The starting design is an antibody Fv, a pair of heavy and light variable domains, modelled against a DUF427 domain-containing protein from Pseudomonadota. All structures and effects described here are computed, and none comes from a binding measurement.

Target sequence: MTGPSITITPNPHRIRVMLGGTIVAETTRALTLREGAMPPVLYIPREDAEMDLFARTAHRTHCPHKGDASYFSLTAGGVERANAVWSYETPFPAVAAIKDHLAFYPGKVDAIEEFED

Starting design: VH: DVQLQESGPSLVKPSQTLSLTCSVTGDSVSDDGWSWIRKFPGNRLEYMGYVNHDGYIYYNPSLKSRISITRDTSKNQYYLDLNSVTTEDTATYYCANSGLEYWGQGTLVTVSA VL: DIVLTQSPATLSVTPGNSVSLSCRASQSILDDLHWYQQKSHESPRLLIKAASELESGIPSRFSGSGSGTDFTLSINSVETEDFGMYFCQQSKNNPMTFGGGTKLEIK

A model of the two together, with the target as the first chain:
């Protein structure tokens, strides 16, 4: 019995992440990570994010399939969201494509918008 | 082999809290995400929510403040609490991993005065 | 919420014949559509993930196709063990939602 496979593919759409009326990230180079039948997770390159709004924290988690995640809090438009963002800075080889990308908890941002541009 | 089994009461009175336990064997609760799904009379399925390996929790907005999903890694179990139930919460309740690959057998909970 | 509409509600078939079950989404869900079988008094069983990926241990007579809004589950040469309910489920957006089901029954 094999466990759920992980696939990582380029997302063809423009992705925009909003907090406090501010665009905190906007990219046409997002990656879509799929794991089983769960909602896909978008991974956004750091060069397409307003990194001055991100503050690294000491929080860490471990995924048995992806590795150790580092965390950032967001502050934008007078709104602060603790540990709203994770990133795999040393991912396992099977998911190396998401190295240093940013992923957002949907409940900790105002919107993650996906649209054709 | 991953196995899940629901346990809890089969009858709950309106306004009470429905509390269910899912016991997991063959995997550690800390190594996956874990979901609750229910099936109403008439075969309608509703995804209730999940807790992920990192502790992130999602609740279906239809259940808002009534639902709580928690886990106890030392017992290898996770739990559903649904507050203020009505007869419309009568359903078969399933636990499953977040990928919906492994399901428990289901437990019918009837909400009746 | 994304609505999944399954048709037909009931499909009667003689074993040995082939069938197709439809699932239509109210908006594009790309290929984030999964298929489940549920027999009487059993829990759902994952058959197809990501529109077309056959789950390990599922017979090859099952296949899935489609993308966007229109999806099909096909069963080639239906066997008596295949009778039961079939549900589609989308994972594109929370809340994840299920279709209303298609009952596959003996003709």
């Amino acid at each position: 019995m094999t466990g759920p496979s992980i696939t990582i593919t380029p997302n063809p759409h423009r992705i925009r992440v909003m907090l406090g009326g501010t665009i905190v990230a906007e990219t046409t180079r997002a990656l879509t990570l799929r794991e089983g039948a769960m909602p896909p997770v978008l991974y956004i390159p750091r060069e397409d994010a307003e990194m001055d709004l991100f503050a690294r924290t000491a929080h860490r988690t471990h995924c048995p399939h992806k590795g150790d995640a580092s965390y950032f809090s967001l502050t934008a438009g007078g709104v602060e969201r603790a540990n709203a963002v994770w990133s795999y800075e040393t991912p396992f080889p099977a998911v190396a494509a998401i190295k240093d990308h940013l992923a957002f908890y949907p409940g900790k941002v105002d919107a993650i918008e996906e649209f054709e541009d | 082999d991953v196995q899940l089994q629901e346990s809890g009461p089969s009858l709950v009175k309106p306004s009470q809290t429905l509390s269910l336990t899912c016991s997991v064997t063959g995997d550690s609760v800390s190594d996956d995400g874990w979901s609750w799904i229910r099936k109403f009379p008439g075969n309608r399925l509703e995804y209730m929510g999940y807790v992920n390996h990192d502790g992130y929790i999602y609740y279906n907005p239809s259940l808002k403040s009534r639902i709580s999903i928690t886990r106890d890694t030392s017992k290898n179990q996770y739990y559903l609490d649904l507050n203020s139930v009505t007869t419309e919460d009568t359903a078969t309740y399933y636990c499953a991993n977040s990928g919906l690959e492994y399901w428990g057998q289901g437990t019918l909970v009837t909400v009746s005065a | 919420d994304i609505v999944l509409t399954q048709s037909p509600a009931t499909l009667s078939v003689t074993p040995g014949n082939s069938v197709s079950l439809s699932c239509r989404a109210s908006q594009s869900i790309l290929d984030d559509l999964h298929w489940y079988q549920q027999k009487s008094h059993e829990s759902p069983r994952l058959l197809i993930k990501a529109a077309s990926e056959l789950e390990s241990g599922i017979p090859s007579r099952f296949s899935g196709s489609g993308s966007g809004t229109d999806f099909t589950l096909s069963i080639n040469s239906v066997e008596t063990e295949d009778f039961g309910m079939y549900f589609c489920q989308q994972s594109k957006n929370n809340p994840m939602t299920f279709g209303g089901g298609t009952k596959l029954e003996i003709k």

Binder residues carry the prefix H: for the heavy chain or L: for the light chain, and target residues have no prefix. Numbering runs sequentially along each chain rather than following an antibody scheme.

The two chains meet around a target loop containing A37, M38, P39 and P40. H:Y50 and H:S98 rest against M38, L:H34 against A37, L:S91 against both, and L:M96 against M38 and P39. Beside this largely nonpolar center, L:D31 and L:D32 form salt bridges with R34, L:D32 also touches P40, and L:K92 pairs with E114.

The heavy chain covers a second patch. H:H53 hydrogen-bonds to the backbone of H62 and lies against C63, while H:D54 touches T61 and hydrogen-bonds to Y105. H:Y56 also meets Y105, and H:D31 meets P64. Near the target's N terminus, H:E101 contacts P4.

## Variant 1

The combination H:E101D/L:L30I/L:S91D is predicted to be strongly deleterious. The first edit shortens the acid touching P4, the second moves the branch point of a side chain that grazes H13 and R34, and the third places a charge against A37 and M38. Burying a carboxylate beside nonpolar residues is plausibly costly, but the variant has no reliable bound model and the three effects cannot be separated. The starting sequence remains the working design.

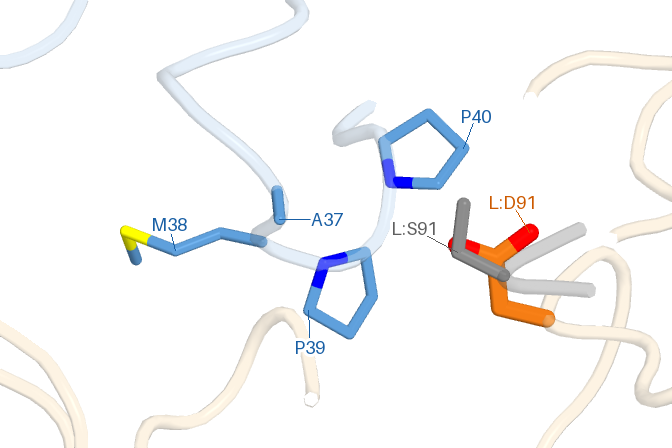
L:S91D is shown near target A37, M38, P39 and P40, with the old side chain gray, the new one orange and the target residues blue. Here and below, any dashes link polar atoms that lie close in one sampled model; a bond that most other predictions lack is treated as absent in the text.

## Variant 2

L:D32Q/L:S91M underperforms the working design in silico by a wide margin. Glutamine lacks the charge with which L:D32 pairs with R34, and methionine needs much more room than serine beside A37 and M38. Either change could explain why the binder can no longer be placed with confidence.

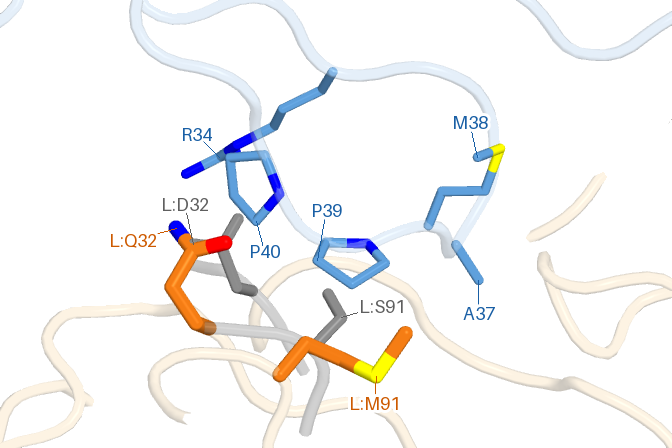
L:S91M and L:D32Q appear with target R34 and the loop from A37 to P40.

## Variant 3

With H:D31G/H:Y56H, the modelled interaction gets much weaker. Glycine removes the side chain touching P64, and histidine offers Y105 a smaller, more polar ring than tyrosine does. Both edits may thin the packing on the second patch, although the new contacts are too uncertain to confirm this.

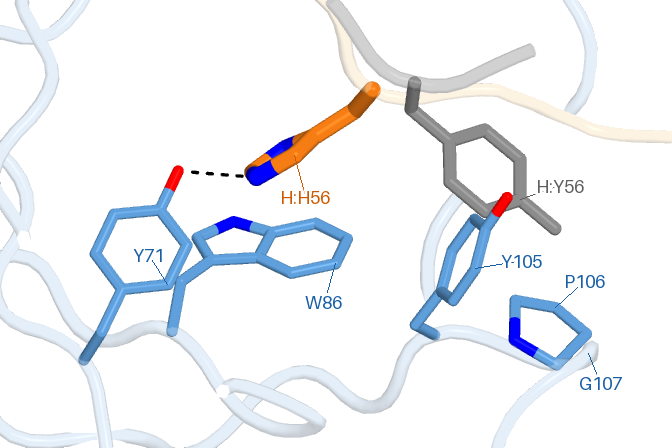
H:Y56H is drawn with target residues including Y105, P106 and G107.

## Variant 4

H:H53L/H:E101S/L:E55M is heavily disfavored by the calculation. A leucine side chain cannot hydrogen-bond to the H62 backbone, and serine has less reach toward P4 than glutamate. L:E55 has no persistent target contact to lose. The heavy-chain edits are therefore the more obvious suspects, but no dependable complex emerges to test that reading.

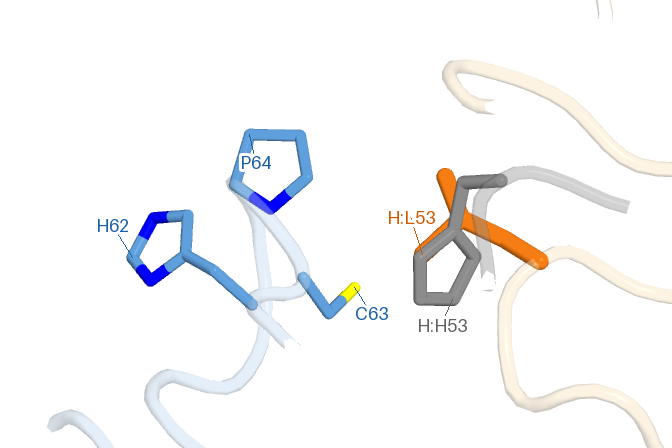
H:H53L is shown beside target H62, C63 and P64.

## Variant 5

The single edit H:G99S is far inferior by the score. The original glycine, in CDR-H3, only brushes A37 and M38. Serine adds a small polar side chain and narrows the backbone's range of conformations, which may be hard to accommodate with the rest of this sequence unchanged. The binding geometry is uncertain, so the contacts supply no firm explanation.

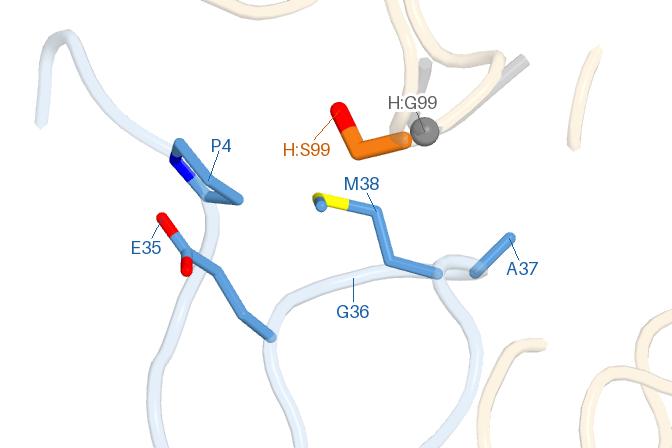
H:G99S appears with target P4 and residues E35 to M38.

## Variant 6

For H:G99N/L:K92L, the predicted effect is again strongly deleterious. Asparagine adds bulk where glycine lies close to A37 and M38, while leucine cannot keep the lysine's salt bridge to E114. Without a trustworthy pose, crowding and lost charge pairing both remain possible causes.

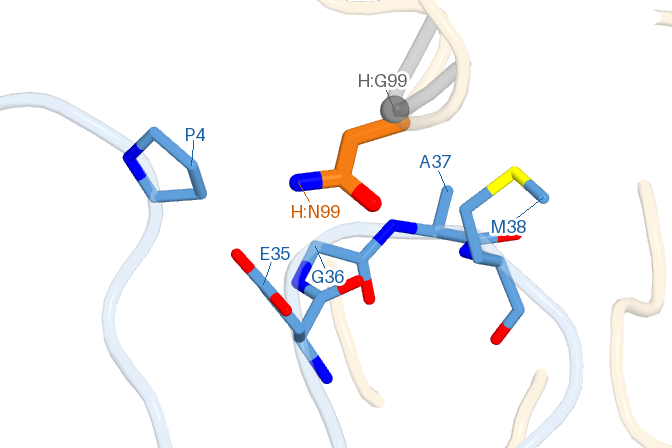
H:G99N is laid onto the earlier design's pose, near target P4 and E35 to M38.

## Variant 7

L:K49R/L:S91D falls far below the working design in silico. The framework edit keeps a positive charge at a position that only skims P4 and S5. The CDR-L3 edit again brings aspartate to A37 and M38, and again no convincing complex results. This recurrence casts suspicion on L:S91D, though neither variant isolates it.

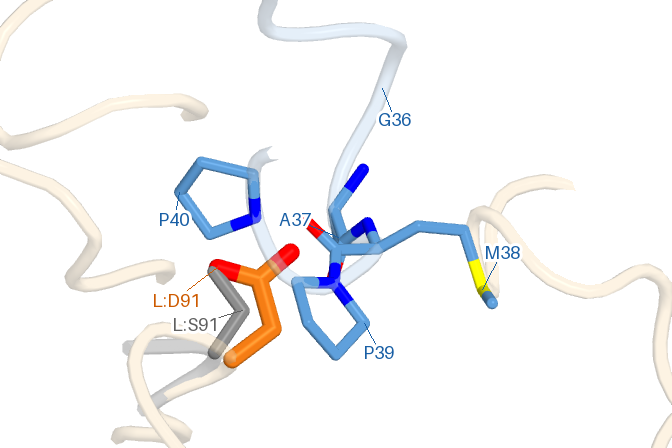
L:S91D is superimposed on the earlier design's pose beside target G36 to P40.

## Variant 8

Introducing H:Y50F/L:H34G makes the modelled interaction much weaker. Phenylalanine retains the ring that meets M38 but loses its hydroxyl, and glycine removes the whole side chain supporting A37. A gap next to A37 is a reasonable guess, but the pose is unresolved and the hydroxyl may matter too.

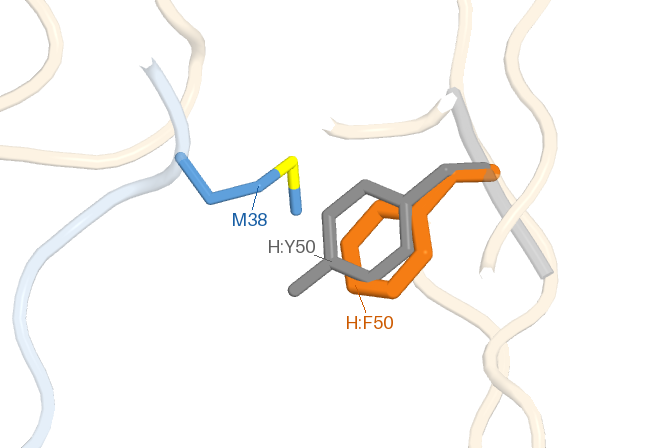
H:Y50F is placed on the earlier design's pose next to target M38.

## Variant 9

On its own, H:Y56M is strongly disfavored by the calculation. The tyrosine in CDR-H2 lies against Y105, whereas the methionine variant finds no well-defined placement. The likely lesson is that a flexible hydrophobic chain cannot stand in here for a flat ring bearing a hydroxyl.

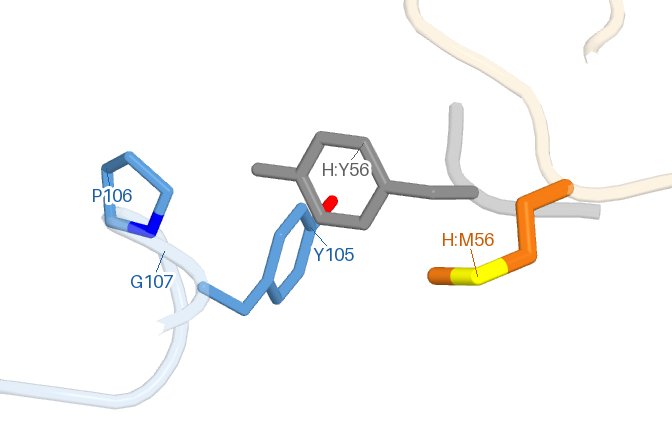
H:Y56M is shown with target Y105, P106 and G107.

## Variant 10

L:S91R is predicted to be highly deleterious. A small residue nestled against A37 and M38 becomes a long, charged one, and the calculation no longer settles on a bound arrangement. This time the loss belongs to L:91 alone. Limited space would account for it and would also fit the variants carrying aspartate or methionine there. The working design is still the starting sequence.

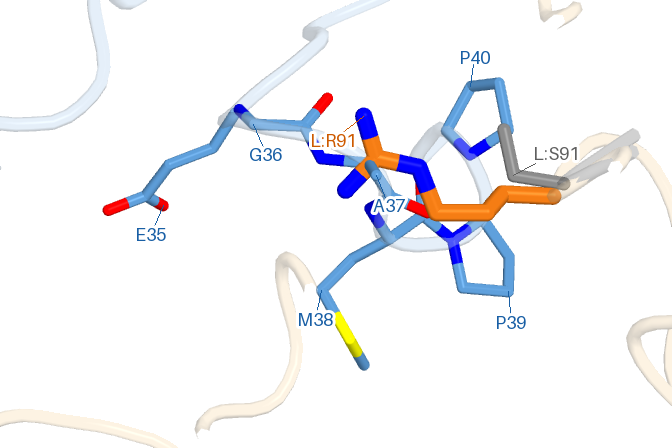
L:S91R is overlaid on the earlier design's pose with target E35 to P40.

## Variant 11

H:G99S/L:D32N outperforms the working design in silico. H:S99 forms a backbone-to-backbone hydrogen bond with A37, where glycine made only glancing contact. L:N32 hydrogen-bonds to R34 in place of the aspartate's salt bridge and P40 contact. Elsewhere, this model loses the bond from H:H53 to H62 and the packing of L:S91 against M38.

The same serine edit is strongly disfavored in variant 5, so adding L:D32N reverses the result. Perhaps the neutral amide lets the target loop settle differently between the chains. Since L:D32N is not tested alone, the serine's own contribution is unknown. Both edits enter the working design.

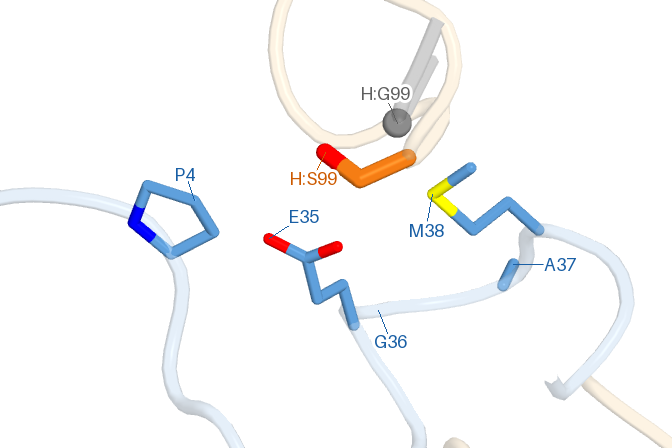
H:G99S is drawn beside target P4, E35, G36, A37 and M38.

## Variant 12

Adding L:P95H makes the modelled interaction much stronger. Neither proline nor histidine at this CDR-L3 position keeps a contact with the target. Nearby, however, L:S91 gains a hydrogen bond to the M38 backbone, while L:K92 loses its salt bridge to E114 and L:M96 no longer rests on M38.

Proline restricts the backbone, so replacing it may let the loop rearrange and present L:S91 more favorably. The edit is carried forward, and it shows that a residue can matter without touching the target.

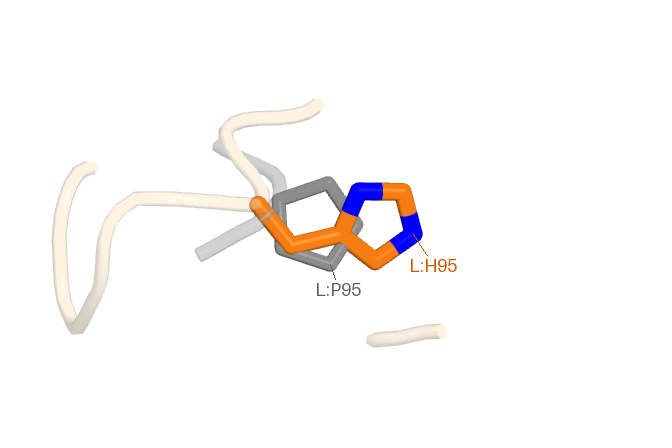
L:P95H is shown with no target residue close enough to be drawn.

## Variant 13

H:S99D is inferior to the working design by the score. Aspartate keeps the backbone bond to A37 and adds contacts with P4 and G36, but L:S91 loses its hydrogen bond to M38. The added packing apparently does not repay that loss, or the cost of drawing a charge out of water. Serine stays at H:99.

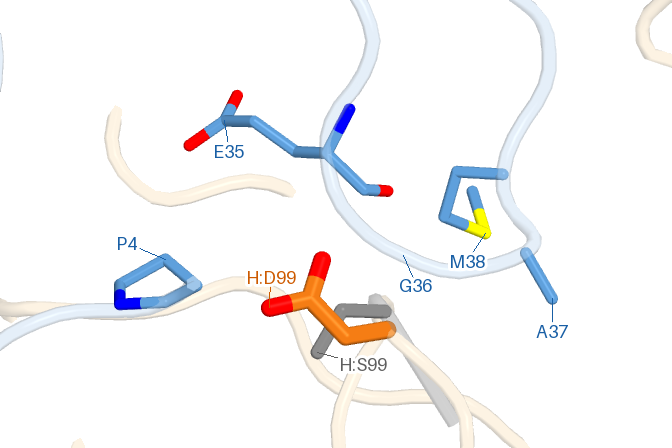
H:S99D appears among target P4 and E35 to M38.

## Variant 14

The triple edit H:Y58F/H:S98I/L:D31E is predicted to be beneficial. H:I98 touches M38 as serine did, but offers the methionine a larger nonpolar surface. L:E31 preserves the salt bridge to R34 with a longer side chain, and H:58 has no lasting target contact as either residue. In addition, H:E101 now meets G36 and L:S91 regains its packing against M38.

A closer fit around the target loop is a plausible explanation, though no single edit can take the credit. All three join the working design.

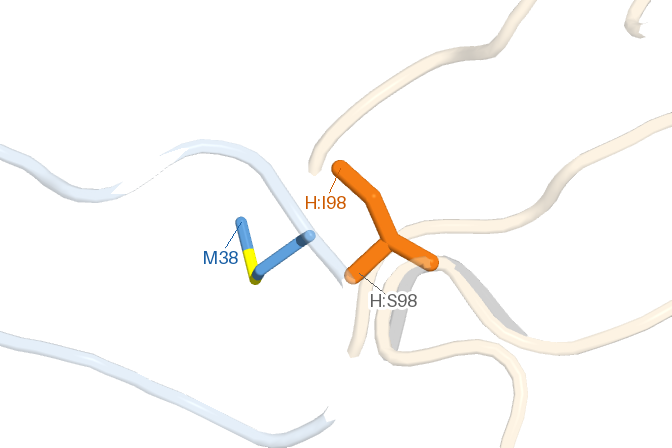
H:S98I is shown next to target M38.

## Variant 15

H:I57T/H:I98G underperforms in silico. H:57 makes no regular contact before or after, whereas glycine at H:98 leaves M38 almost untouched. H:E101 loses its contact with G36, and the bond from H:H53 to H62, present again in the working design, disappears. L:E31 gains some packing against R34. Lost cover over M38 is a likely cause, although an indirect effect of H:I57T cannot be excluded. Neither edit is kept.

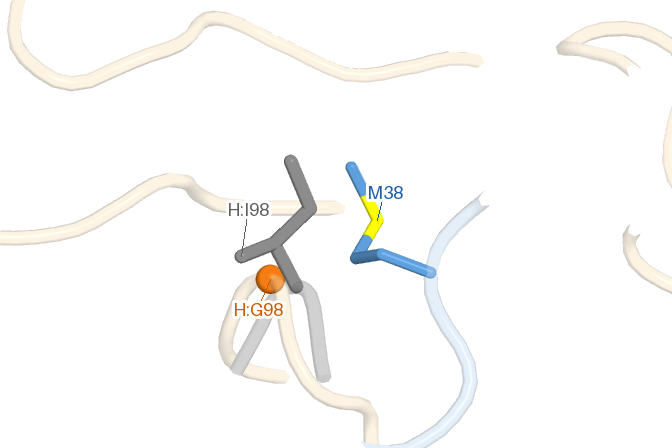
H:I98G is drawn with target M38.

## Variant 16

H:H53L/H:E101L/L:S91W is far inferior by the score. The leucines replace the histidine that bonds to H62 and the glutamate that touches G36. Tryptophan puts the largest side chain where serine bonds to the M38 backbone and fits against M38 and P39. Crowding would agree with the other L:91 variants, but there is no credible pose from which to apportion the loss. The working design is unchanged.

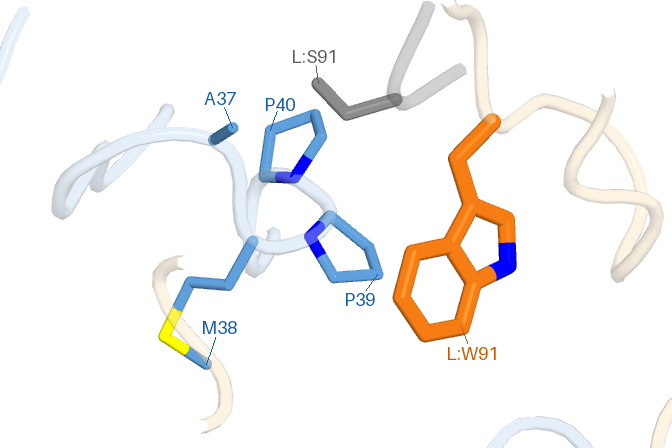
L:S91W appears beside target A37, M38, P39 and P40.

## The resulting design

The best design overall is variant 14, which carries H:Y58F/H:S98I/H:G99S/L:D31E/L:D32N/L:P95H relative to the start. It far outperforms the starting design in silico, and its interface is predicted with confidence.

Final design: VH: DVQLQESGPSLVKPSQTLSLTCSVTGDSVSDDGWSWIRKFPGNRLEYMGYVNHDGYIFYNPSLKSRISITRDTSKNQYYLDLNSVTTEDTATYYCANISLEYWGQGTLVTVSA VL: DIVLTQSPATLSVTPGNSVSLSCRASQSILENLHWYQQKSHESPRLLIKAASELESGIPSRFSGSGSGTDFTLSINSVETEDFGMYFCQQSKNNHMTFGGGTKLEIK

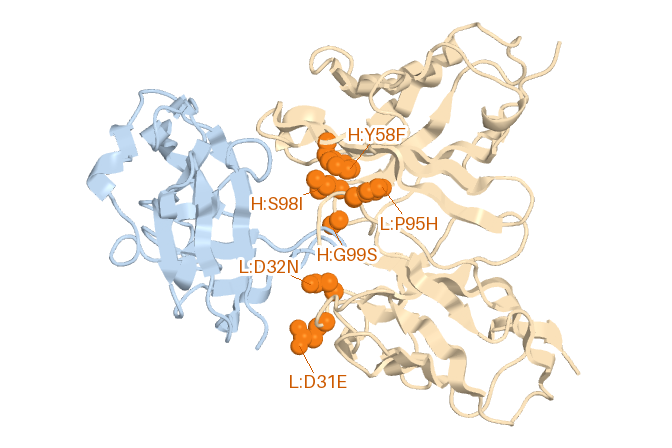
The whole final complex is shown with the target pale blue, the binder pale orange and the side chains that differ from the start as orange spheres.

## What this target wants from a binder

The predictions favor a binder that encloses the loop from G36 to P40, covering its side chains and hydrogen-bonding to its backbone. In the final model, H:I98 lies against M38, H:L100 and L:H34 against A37, and L:M96 against P39. H:S99 and L:Q89 bond to the backbone of A37, and L:S91 to that of M38. The preferred pattern is a small hydroxyl side chain at L:91, histidine rather than proline at L:95 and, less certainly, a substantial nonpolar residue at H:98.

Around this center, the favored design meets R34 with an acid at L:31 and a neutral amide at L:32. On the second patch it keeps a hydrogen-bonding histidine at H:53 for H62, with aspartate at H:54 and tyrosine at H:56 for Y105. That tyrosine also bonds to the G107 backbone in the final model. The salt bridge to E114 appears dispensable.

The calculations argue against bulky or charged residues at L:91, methionine at H:56, aspartate at H:99, and serine at H:99 while L:32 is still aspartate. Glycine at H:31, H:98 or L:34 and leucine at H:53 also occur only in disfavored variants, but always alongside other edits, so the case against each is less direct.